Client: The nanobody covers a patch of helices and an adjoining loop on a phage tail assembly protein from Francisella. What is that surface like?

The target sequence is: MNVEKIELRDEVELLDGKKTKTLELREPTRADLAAVHRVAKTDIAREDAMIIRLSGISQESLDNMPICDNNKVVYALEKMGAFDYDPKS

The starting nanobody is: QVQLVESGGGLVQAGGSLRLSCAASGFTGGTRDIHWYRQAPGKEREWVAAISWGSGDTHYADSVKGRFTISRDNAKNTVYLQMNSLKPEDTAVYYCNVVHRKIAGGSAEYWGQGTQVTVSA

The predicted pose of the binder on its target:
């Protein structure tokens, strides 16, 4: 199982209450994609749902995440193929 | 709603420089791959350069490698194309192209209106 580790500038809180600056995202599966599509109606809500499912980060920490750290999360999602395919790459 | 606005085109002598900008607004969530394309009169549109919004990884066509540099300012939602050592064959309309990729939402492609670059001998 592939896990992406992200070193954040700012600390985040996980759903279990633990605080960390090293966010770990597990590899997304087809079931993850189906679940976020089923439970969330907007692109932002689906993205948040995926990040929470893969990492266990709290919604509050995700909402307050500085852009520099959010970009690292986006990069990890890109590397794991979580976004739809870019036909020009 | 998504808007792409190119600027920075103009007339320049061979050997000169120009910096193109693509201001991209109206995107929410997801990631973006930003490309520059160009189209000279009577020719097919050709790919020039690309940058990944998240990673910042860059790629260039062989014809511009070493002369052009693509960069981004994510805080300003703007991508730049620094064009140095310009040649008459660089004369074209330059287009910004954004592929917006989303979680389980598909991808969408957007094109700017283009900016003219003319390089005189």
């Amino acid at each position: 199982m592939n896990v992406e580790k992200i070193e954040l500038r700012d600390e985040v809180e996980l759903l279990d209450g633990k605080k960390t600056k090293t966010l770990e995202l597990r590899e997304p599966t087809r079931a993850d994609l189906a679940a976020v599509h089923r439970v969330a109606k907007t692109d932002i809500a689906r993205e948040d749902a995926m990040i929470i499912r893969l990492s266990g980060i709290s919604q509050e920490s995700l909402d307050n995440m500085p852009i520099c750290d959010n970009n690292k999360v986006v990069y990890a999602l890109e590397k794991m193929g979580a976004f739809d395919y870019d036909p020009k790459s | 709603q998504v808007q792409l606005v190119e600027s920075g085109g103009g007339l320049v002598q061979a050997g000169g420089s120009l910096r193109l900008s693509c201001a991209a607004s109206g995107f929410t969530g997801g990631t973006r791959d930003i490309h520059w394309y160009r189209q000279a009169p009577g020719k097919e549109r050709e790919w020039v350069a690309a940058i990944s919004w998240g990673s910042g990884d860059t790629h260039y066509a062989d014809s511009v490698k070493g002369r052009f540099t693509i960069s981004r300012d994510n805080a300003k939602n703007t991508v730049y194309l620094q064009m140095n050592s310009l040649k008459p064959e660089d004369t074209a309309v330059y287009y910004c192209n954004v592929v917006h990729r989303k979680i389980a939402g598909g991808s969408a492609e957007y094109w700017g209106q283009g900016t003219q670059v003319t390089v005189s001998a």

Consultant: It is largely acidic, with Asp43, Glu47 and Glu78 on the helices and Asp84 and Asp86 in the loop, alongside hydrophobic Met50 and Phe83 and basic Lys88. Numbering is sequential along each chain, rather than by an antibody scheme. All structures and binding outcomes here are computed, not measured. Each variant is built on, and compared with, the best design so far, the reference.

Client: The first variant edits the nanobody's CDR2: serine 52 to arginine and serine 55 to valine. Ser52 grazes target Glu78, and Ser55 rests on target Tyr75.

Consultant: The pair is predicted to strengthen binding and becomes the reference. The pose shifts, Arg52 packs against Glu78, and Val55 meets target Tyr75, Glu78 and Lys79, with a backbone hydrogen bond to Glu78. Fuller coverage of this helix may explain the gain.

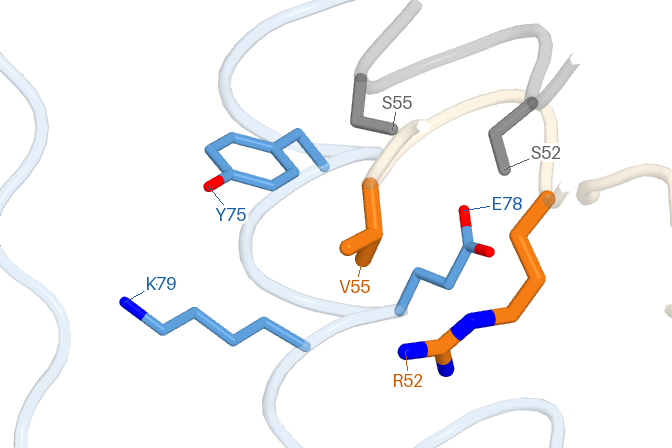
Serine 52 to arginine and serine 55 to valine near Tyr75, Glu78 and Lys79, with old side chains gray, new ones orange and target residues blue. Dashes in these pictures mark polar contacts in a single prediction; only those that persist from model to model count as bonds in the text.

Client: What about glycine 54 to leucine, with isoleucine 103 to leucine in CDR3? Gly54's backbone hydrogen-bonds to target Glu78, while Ile103 contacts target Arg46, Glu47, Met50, Ala82 and Phe83.

Consultant: That is computed to be unfavorable. Leu54 reaches target Asn71 and Val74, but the pose moves, several hydrogen bonds to Glu78 disappear, and Leu103 misses Met50. Either loss could be responsible.

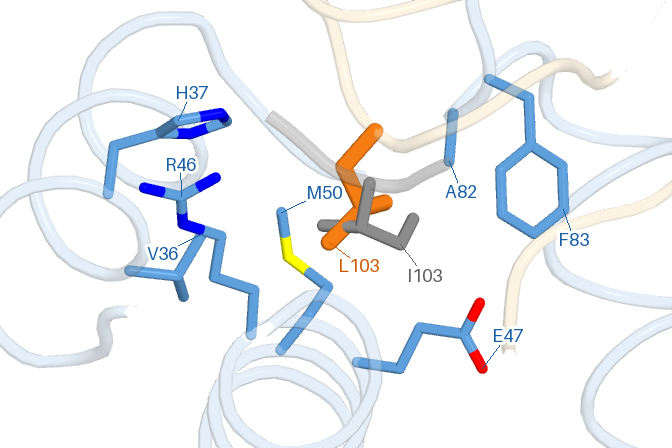
Isoleucine 103 to leucine beside target Glu47, Met50, Ala82 and Phe83.

Client: And glycine 29 to leucine in CDR1, with glycine 106 to serine in CDR3? Gly29 skims target Ile44 and Glu47, and Gly106 has no lasting contact.

Consultant: Binding is predicted to weaken sharply. No reliable pose emerges, so contacts cannot tell us why.

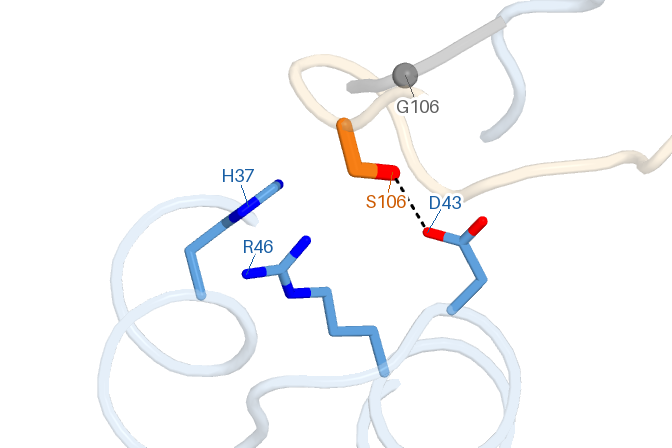
Glycine 106 to serine, with target His37, Asp43 and Arg46.

Client: Suppose we take threonine 31 to lysine and glycine 106 to tyrosine. Thr31, in CDR1, hydrogen-bonds to target Glu78 and lies against target Phe83, while Gly106 holds nothing steadily.

Consultant: This is computed to be highly unfavorable, leaving the placement uncertain. Lysine may be too long for threonine's niche, though the tyrosine could also be at fault.

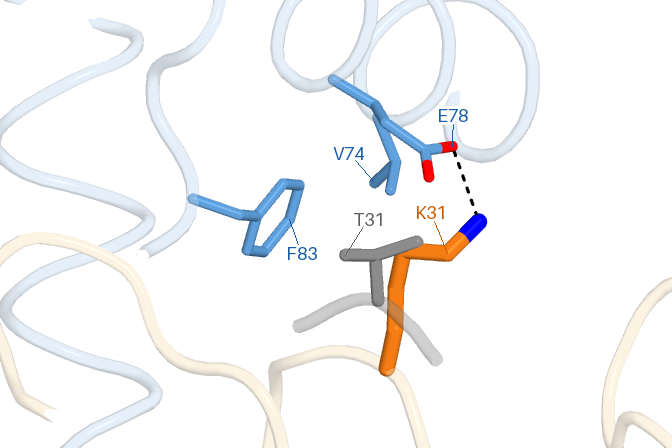
Threonine 31 to lysine near target Val74, Glu78 and Phe83.

Client: How about glycine 29 to serine and glycine 54 to tyrosine? Gly29 only brushes target Ile44 and Glu47, and Gly54 has its backbone bond to target Glu78.

Consultant: Together they are predicted to strengthen binding greatly, giving a new reference. Ser29 settles against target Asp43 and Ile44. Tyr54 keeps the backbone bond and lies across target Asn71, Val74, Tyr75 and Glu78. The ring plausibly buries helix surface that glycine leaves bare, but serine may share the credit.

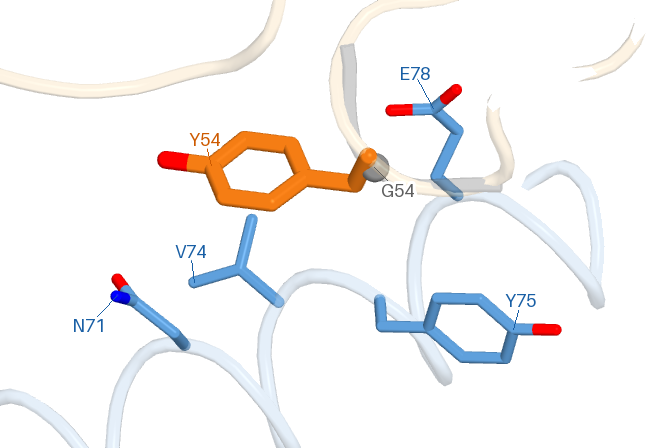
Glycine 54 to tyrosine beside target Asn71, Val74, Tyr75 and Glu78.

Client: Consider valine 55 to leucine and alanine 104 to proline. Val55 contacts target Tyr75, Glu78 and Lys79. Ala104, in CDR3, touches target Leu33 and His37, and its backbone bonds to target Arg46 and Asp84.

Consultant: The prediction is weaker binding. Leu55 loses Lys79 and its backbone bond to Glu78. Pro104 bonds to His37 in place of Arg46 and Asp84. Nanobody Arg52 and Tyr54 also let go of Glu78, so a looser hold there may be the cost.

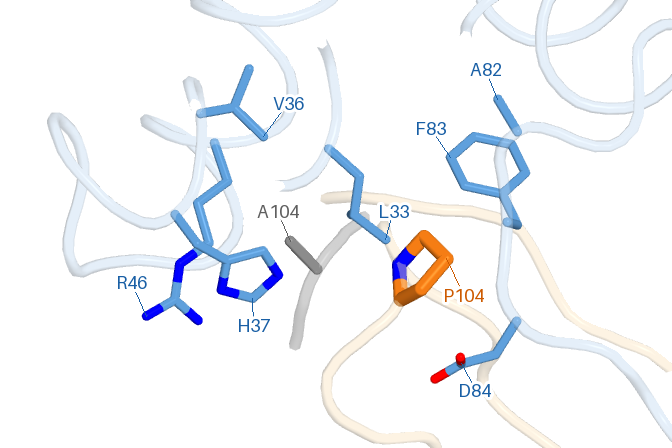
Alanine 104 to proline among target Leu33, His37, Arg46, Phe83 and Asp84.

Client: What of arginine 52 to tyrosine and glycine 105 to lysine? Arg52 leans on target Glu78, and Gly105, in CDR3, makes a backbone hydrogen bond to target Asp84.

Consultant: They are computed to be strongly unfavorable. Tyr52 touches target Ser89 instead, Lys105 hardly reaches Asp84, and nanobody Ala104 loses its backbone bonds. Glycine may permit a loop shape that an added positive charge cannot replace.

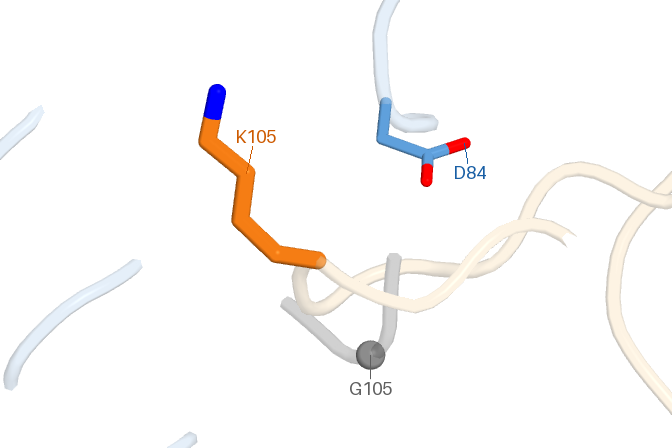
Glycine 105 to lysine near target Asp84, with the old binder laid onto the new pose.

Client: Take serine 29 to asparagine and tyrosine 54 to phenylalanine. Ser29 meets target Asp43 and Ile44, and Tyr54 covers target Asn71, Val74, Tyr75 and Glu78.

Consultant: These edits are predicted to weaken binding. Phe54 keeps the same partners, while Asn29 loses Asp43. That hints at position 29, although the missing tyrosine hydroxyl could matter in ways the contacts don't show.

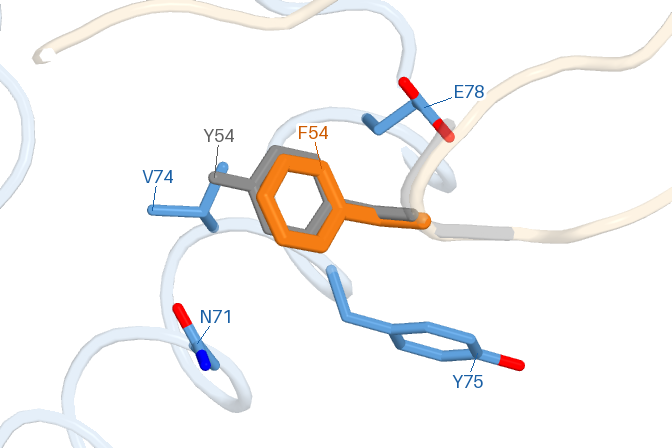
Tyrosine 54 to phenylalanine beside target Asn71, Val74, Tyr75 and Glu78.

Client: What happens with aspartate 33 to serine and glycine 105 to arginine? Asp33, in CDR1, touches target Asp86 and sits near the like charge of target Glu78. Gly105 bonds to target Asp84.

Consultant: The combination is computed to be unfavorable. Ser33 swaps repulsion for a hydrogen bond to Asp86, but Arg105 gives up the backbone bond, and the nanobody's framework Tyr37 loses its bond to target Lys88. Those losses may mask a benefit from serine.

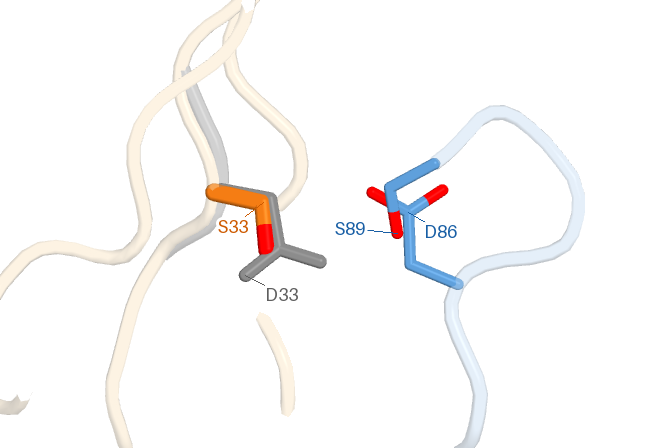
Aspartate 33 to serine near target Asp86 and Ser89.

Client: And glycine 30 to arginine with lysine 102 to glycine? Gly30, in CDR1, bonds through its backbone to target Glu47. Lys102, in CDR3, has a salt bridge to target Asp43 and a backbone bond to target Asp84.

Consultant: Predicted binding weakens drastically, with no trustworthy pose. Glycine cannot make that salt bridge, and arginine may crowd the close approach to Glu47.

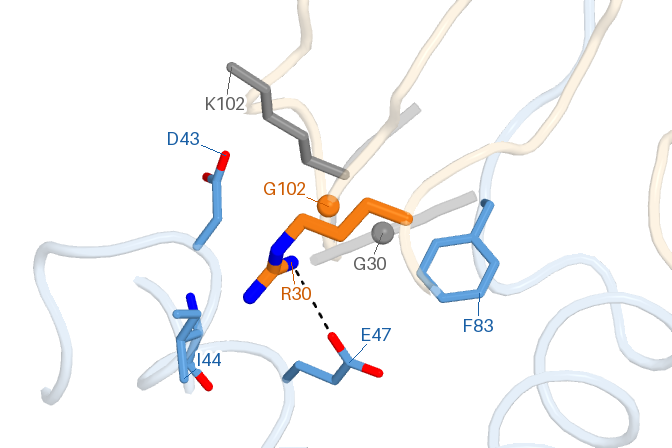
Glycine 30 to arginine and lysine 102 to glycine, with target Asp43, Ile44, Glu47 and Phe83.

Client: How do serine 29 to proline and tyrosine 54 to serine fare? Ser29 sits on target Asp43 and Ile44, and Tyr54 spans target Asn71, Val74, Tyr75 and Glu78.

Consultant: They are computed to be very unfavorable. Pro29 retains its neighbors and adds target Glu47, whereas Ser54 touches only Glu78. Losing the ring's coverage seems the likelier cause.

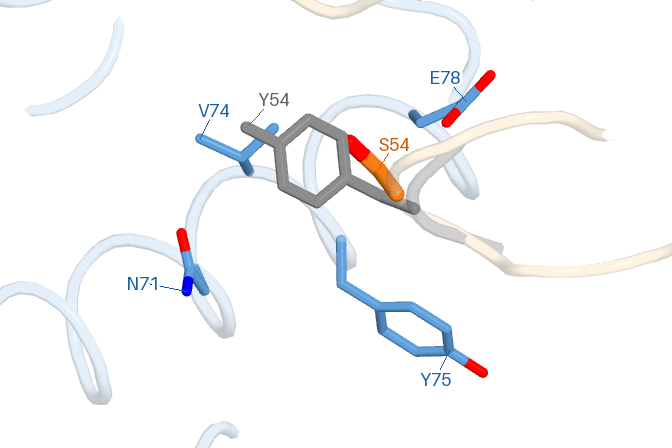
Tyrosine 54 to serine, with target Asn71, Val74, Tyr75 and Glu78.

Client: Within CDR1, what about threonine 28 to serine and threonine 31 to proline? Thr28 grazes target Ile44, and Thr31 engages target Glu78 and Phe83.

Consultant: Binding is predicted to weaken greatly, and no dependable complex forms. Proline cannot donate a hydrogen bond to Glu78, which makes it the more natural suspect.

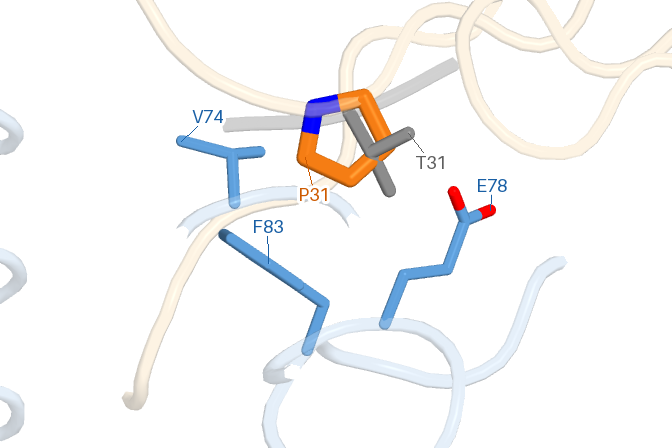
Threonine 31 to proline near target Val74, Glu78 and Phe83.

Client: Within CDR3, consider lysine 102 to tyrosine and isoleucine 103 to phenylalanine. Lys102 pairs with target Asp43, and Ile103 nestles among target Glu47, Met50, Ala82 and Phe83.

Consultant: This pair is computed to be severely unfavorable, without a credible pose. Tyrosine lacks the charge for Asp43, and phenylalanine may not fit the isoleucine's pocket.

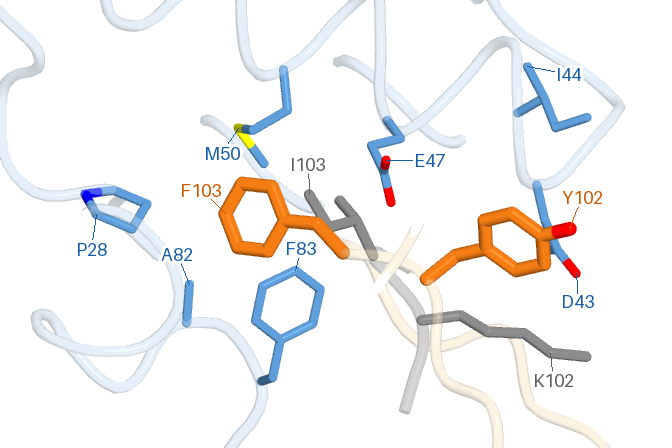
Lysine 102 to tyrosine and isoleucine 103 to phenylalanine, with target Asp43, Glu47, Met50 and Phe83.

Client: What of threonine 31 to arginine and alanine 104 to tyrosine? Thr31 bonds to target Glu78, while Ala104 touches target Leu33 and His37 and bonds to target Arg46 and Asp84.

Consultant: Much weaker binding is predicted, and the nanobody finds no convincing position. Both edits put bulk where small residues sit close to the target, so crowding is plausible.

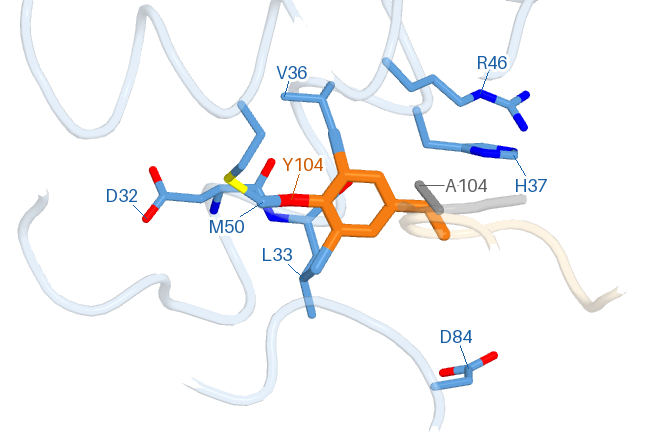
Alanine 104 to tyrosine among target Leu33, Val36, His37 and Arg46.

Client: And asparagine 97 to aspartate with glycine 106 to arginine? Asn97, at the base of CDR3, just reaches target Lys88, and Gly106 now has a backbone bond to target Asp84.

Consultant: These are computed to be favorable and enter the reference. Asp97 forms a salt bridge with Lys88, a likely source of the gain. Arg106 scarcely touches Asp84, and nanobody Ser107 takes over hydrogen bonding there from residues 104 to 106. Position 106 evidently can accept a large side chain.

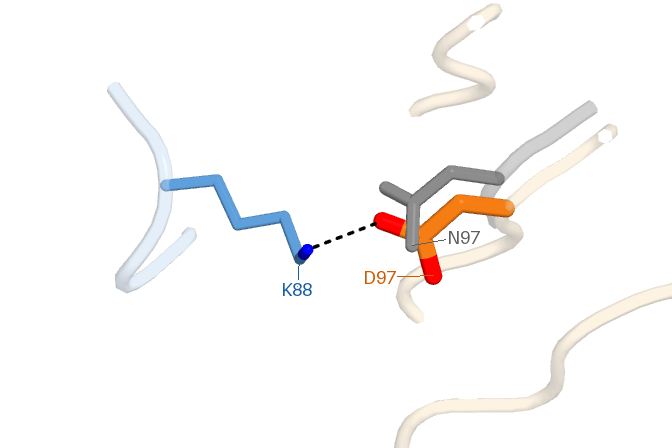
Asparagine 97 to aspartate beside target Lys88.

Client: Suppose we take arginine 32 to alanine, in CDR1, and glycine 105 to tryptophan. Arg32 brushes target Glu78, and Gly105 now only skims target Arg46 and Asp84.

Consultant: The edits are predicted to weaken binding markedly, with no reliable pose. Such light contacts don't explain it, though either residue might support its loop's shape.

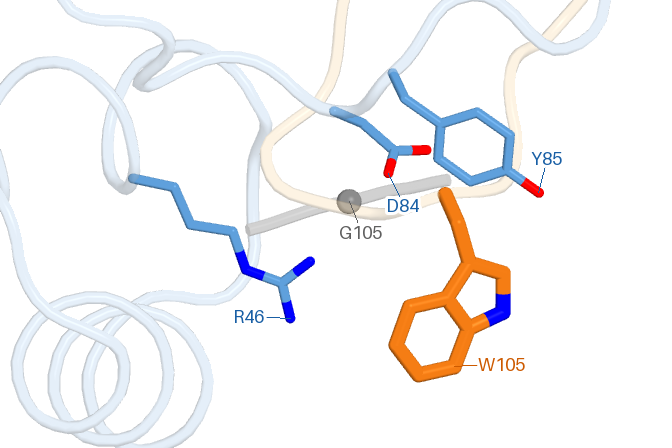
Glycine 105 to tryptophan near target Arg46, Asp84 and Tyr85, with the variant laid onto the earlier design's pose.

Client: What about tyrosine 54 to glycine and aspartate 97 to asparagine? Tyr54 lies along target Asn71, Val74, Tyr75 and Glu78, and Asp97 pairs with target Lys88.

Consultant: Restoring those starting residues is computed to be highly unfavorable. Gly54 keeps only the backbone bond to Glu78, and Asn97 touches Lys88 without a salt bridge. This supports the value of ring and charge, without separating them.

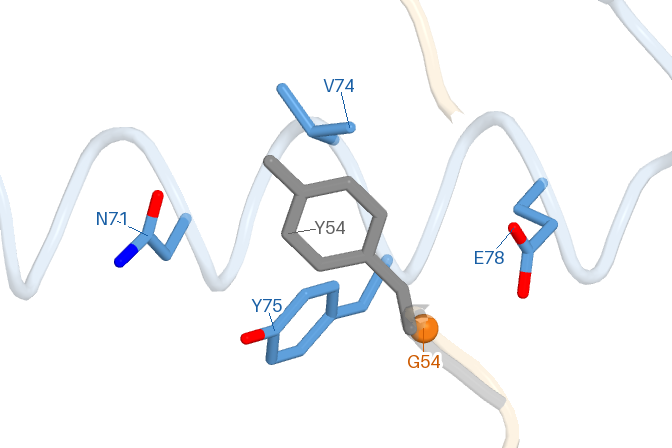
Tyrosine 54 to glycine, with target Asn71, Val74, Tyr75 and Glu78.

Client: Which design is best overall?

Consultant: The one carrying Ser29, Arg52, Tyr54, Val55, Asp97 and Arg106. It is predicted to bind far more strongly than the starting nanobody, with a confidently modelled interface.

Its sequence is: QVQLVESGGGLVQAGGSLRLSCAASGFTSGTRDIHWYRQAPGKEREWVAAIRWYVGDTHYADSVKGRFTISRDNAKNTVYLQMNSLKPEDTAVYYCDVVHRKIAGRSAEYWGQGTQVTVSA

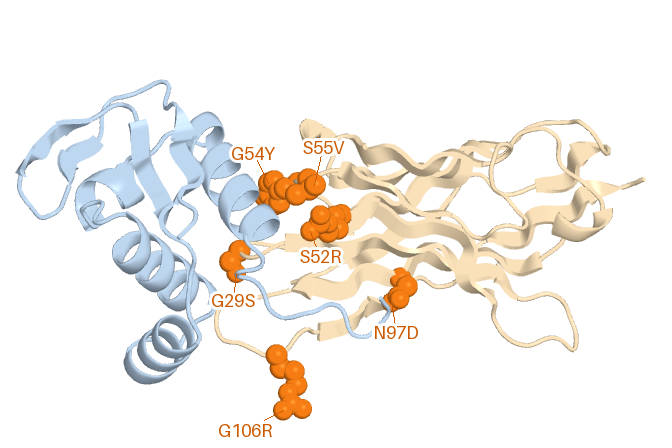
The final complex, with the target pale blue, the binder pale orange and side chains that differ from the start as orange spheres.

Client: So what does this target want from a binder?

Consultant: The predictions favor broad coverage of the target helix around Glu78, with tyrosine at nanobody position 54, flanked by Arg52 and Val55. In CDR1 they favor small residues: Ser29 on target Asp43 and Ile44, Gly30 against Glu47, and Thr31 bonding to Glu78. In CDR3, Ile103 fits beside target Met50 and Phe83, followed by compact Ala104 and Gly105, while Arg101 and Ser107 hold the target loop around Asp84. Charges pair with specific partners: nanobody Lys102 with Asp43, Arg101 with Glu78, and Asp97 and Glu109 with Lys88.

The predictions disfavor shrinking position 54, losing the charge at 102, reshaping 103, and placing bulk or proline at 31 or 104. Despite the acidic surface, variants with a basic residue at 30, 31 or 105 all fare worse. Since every edit comes paired with another, each single-position preference remains an inference.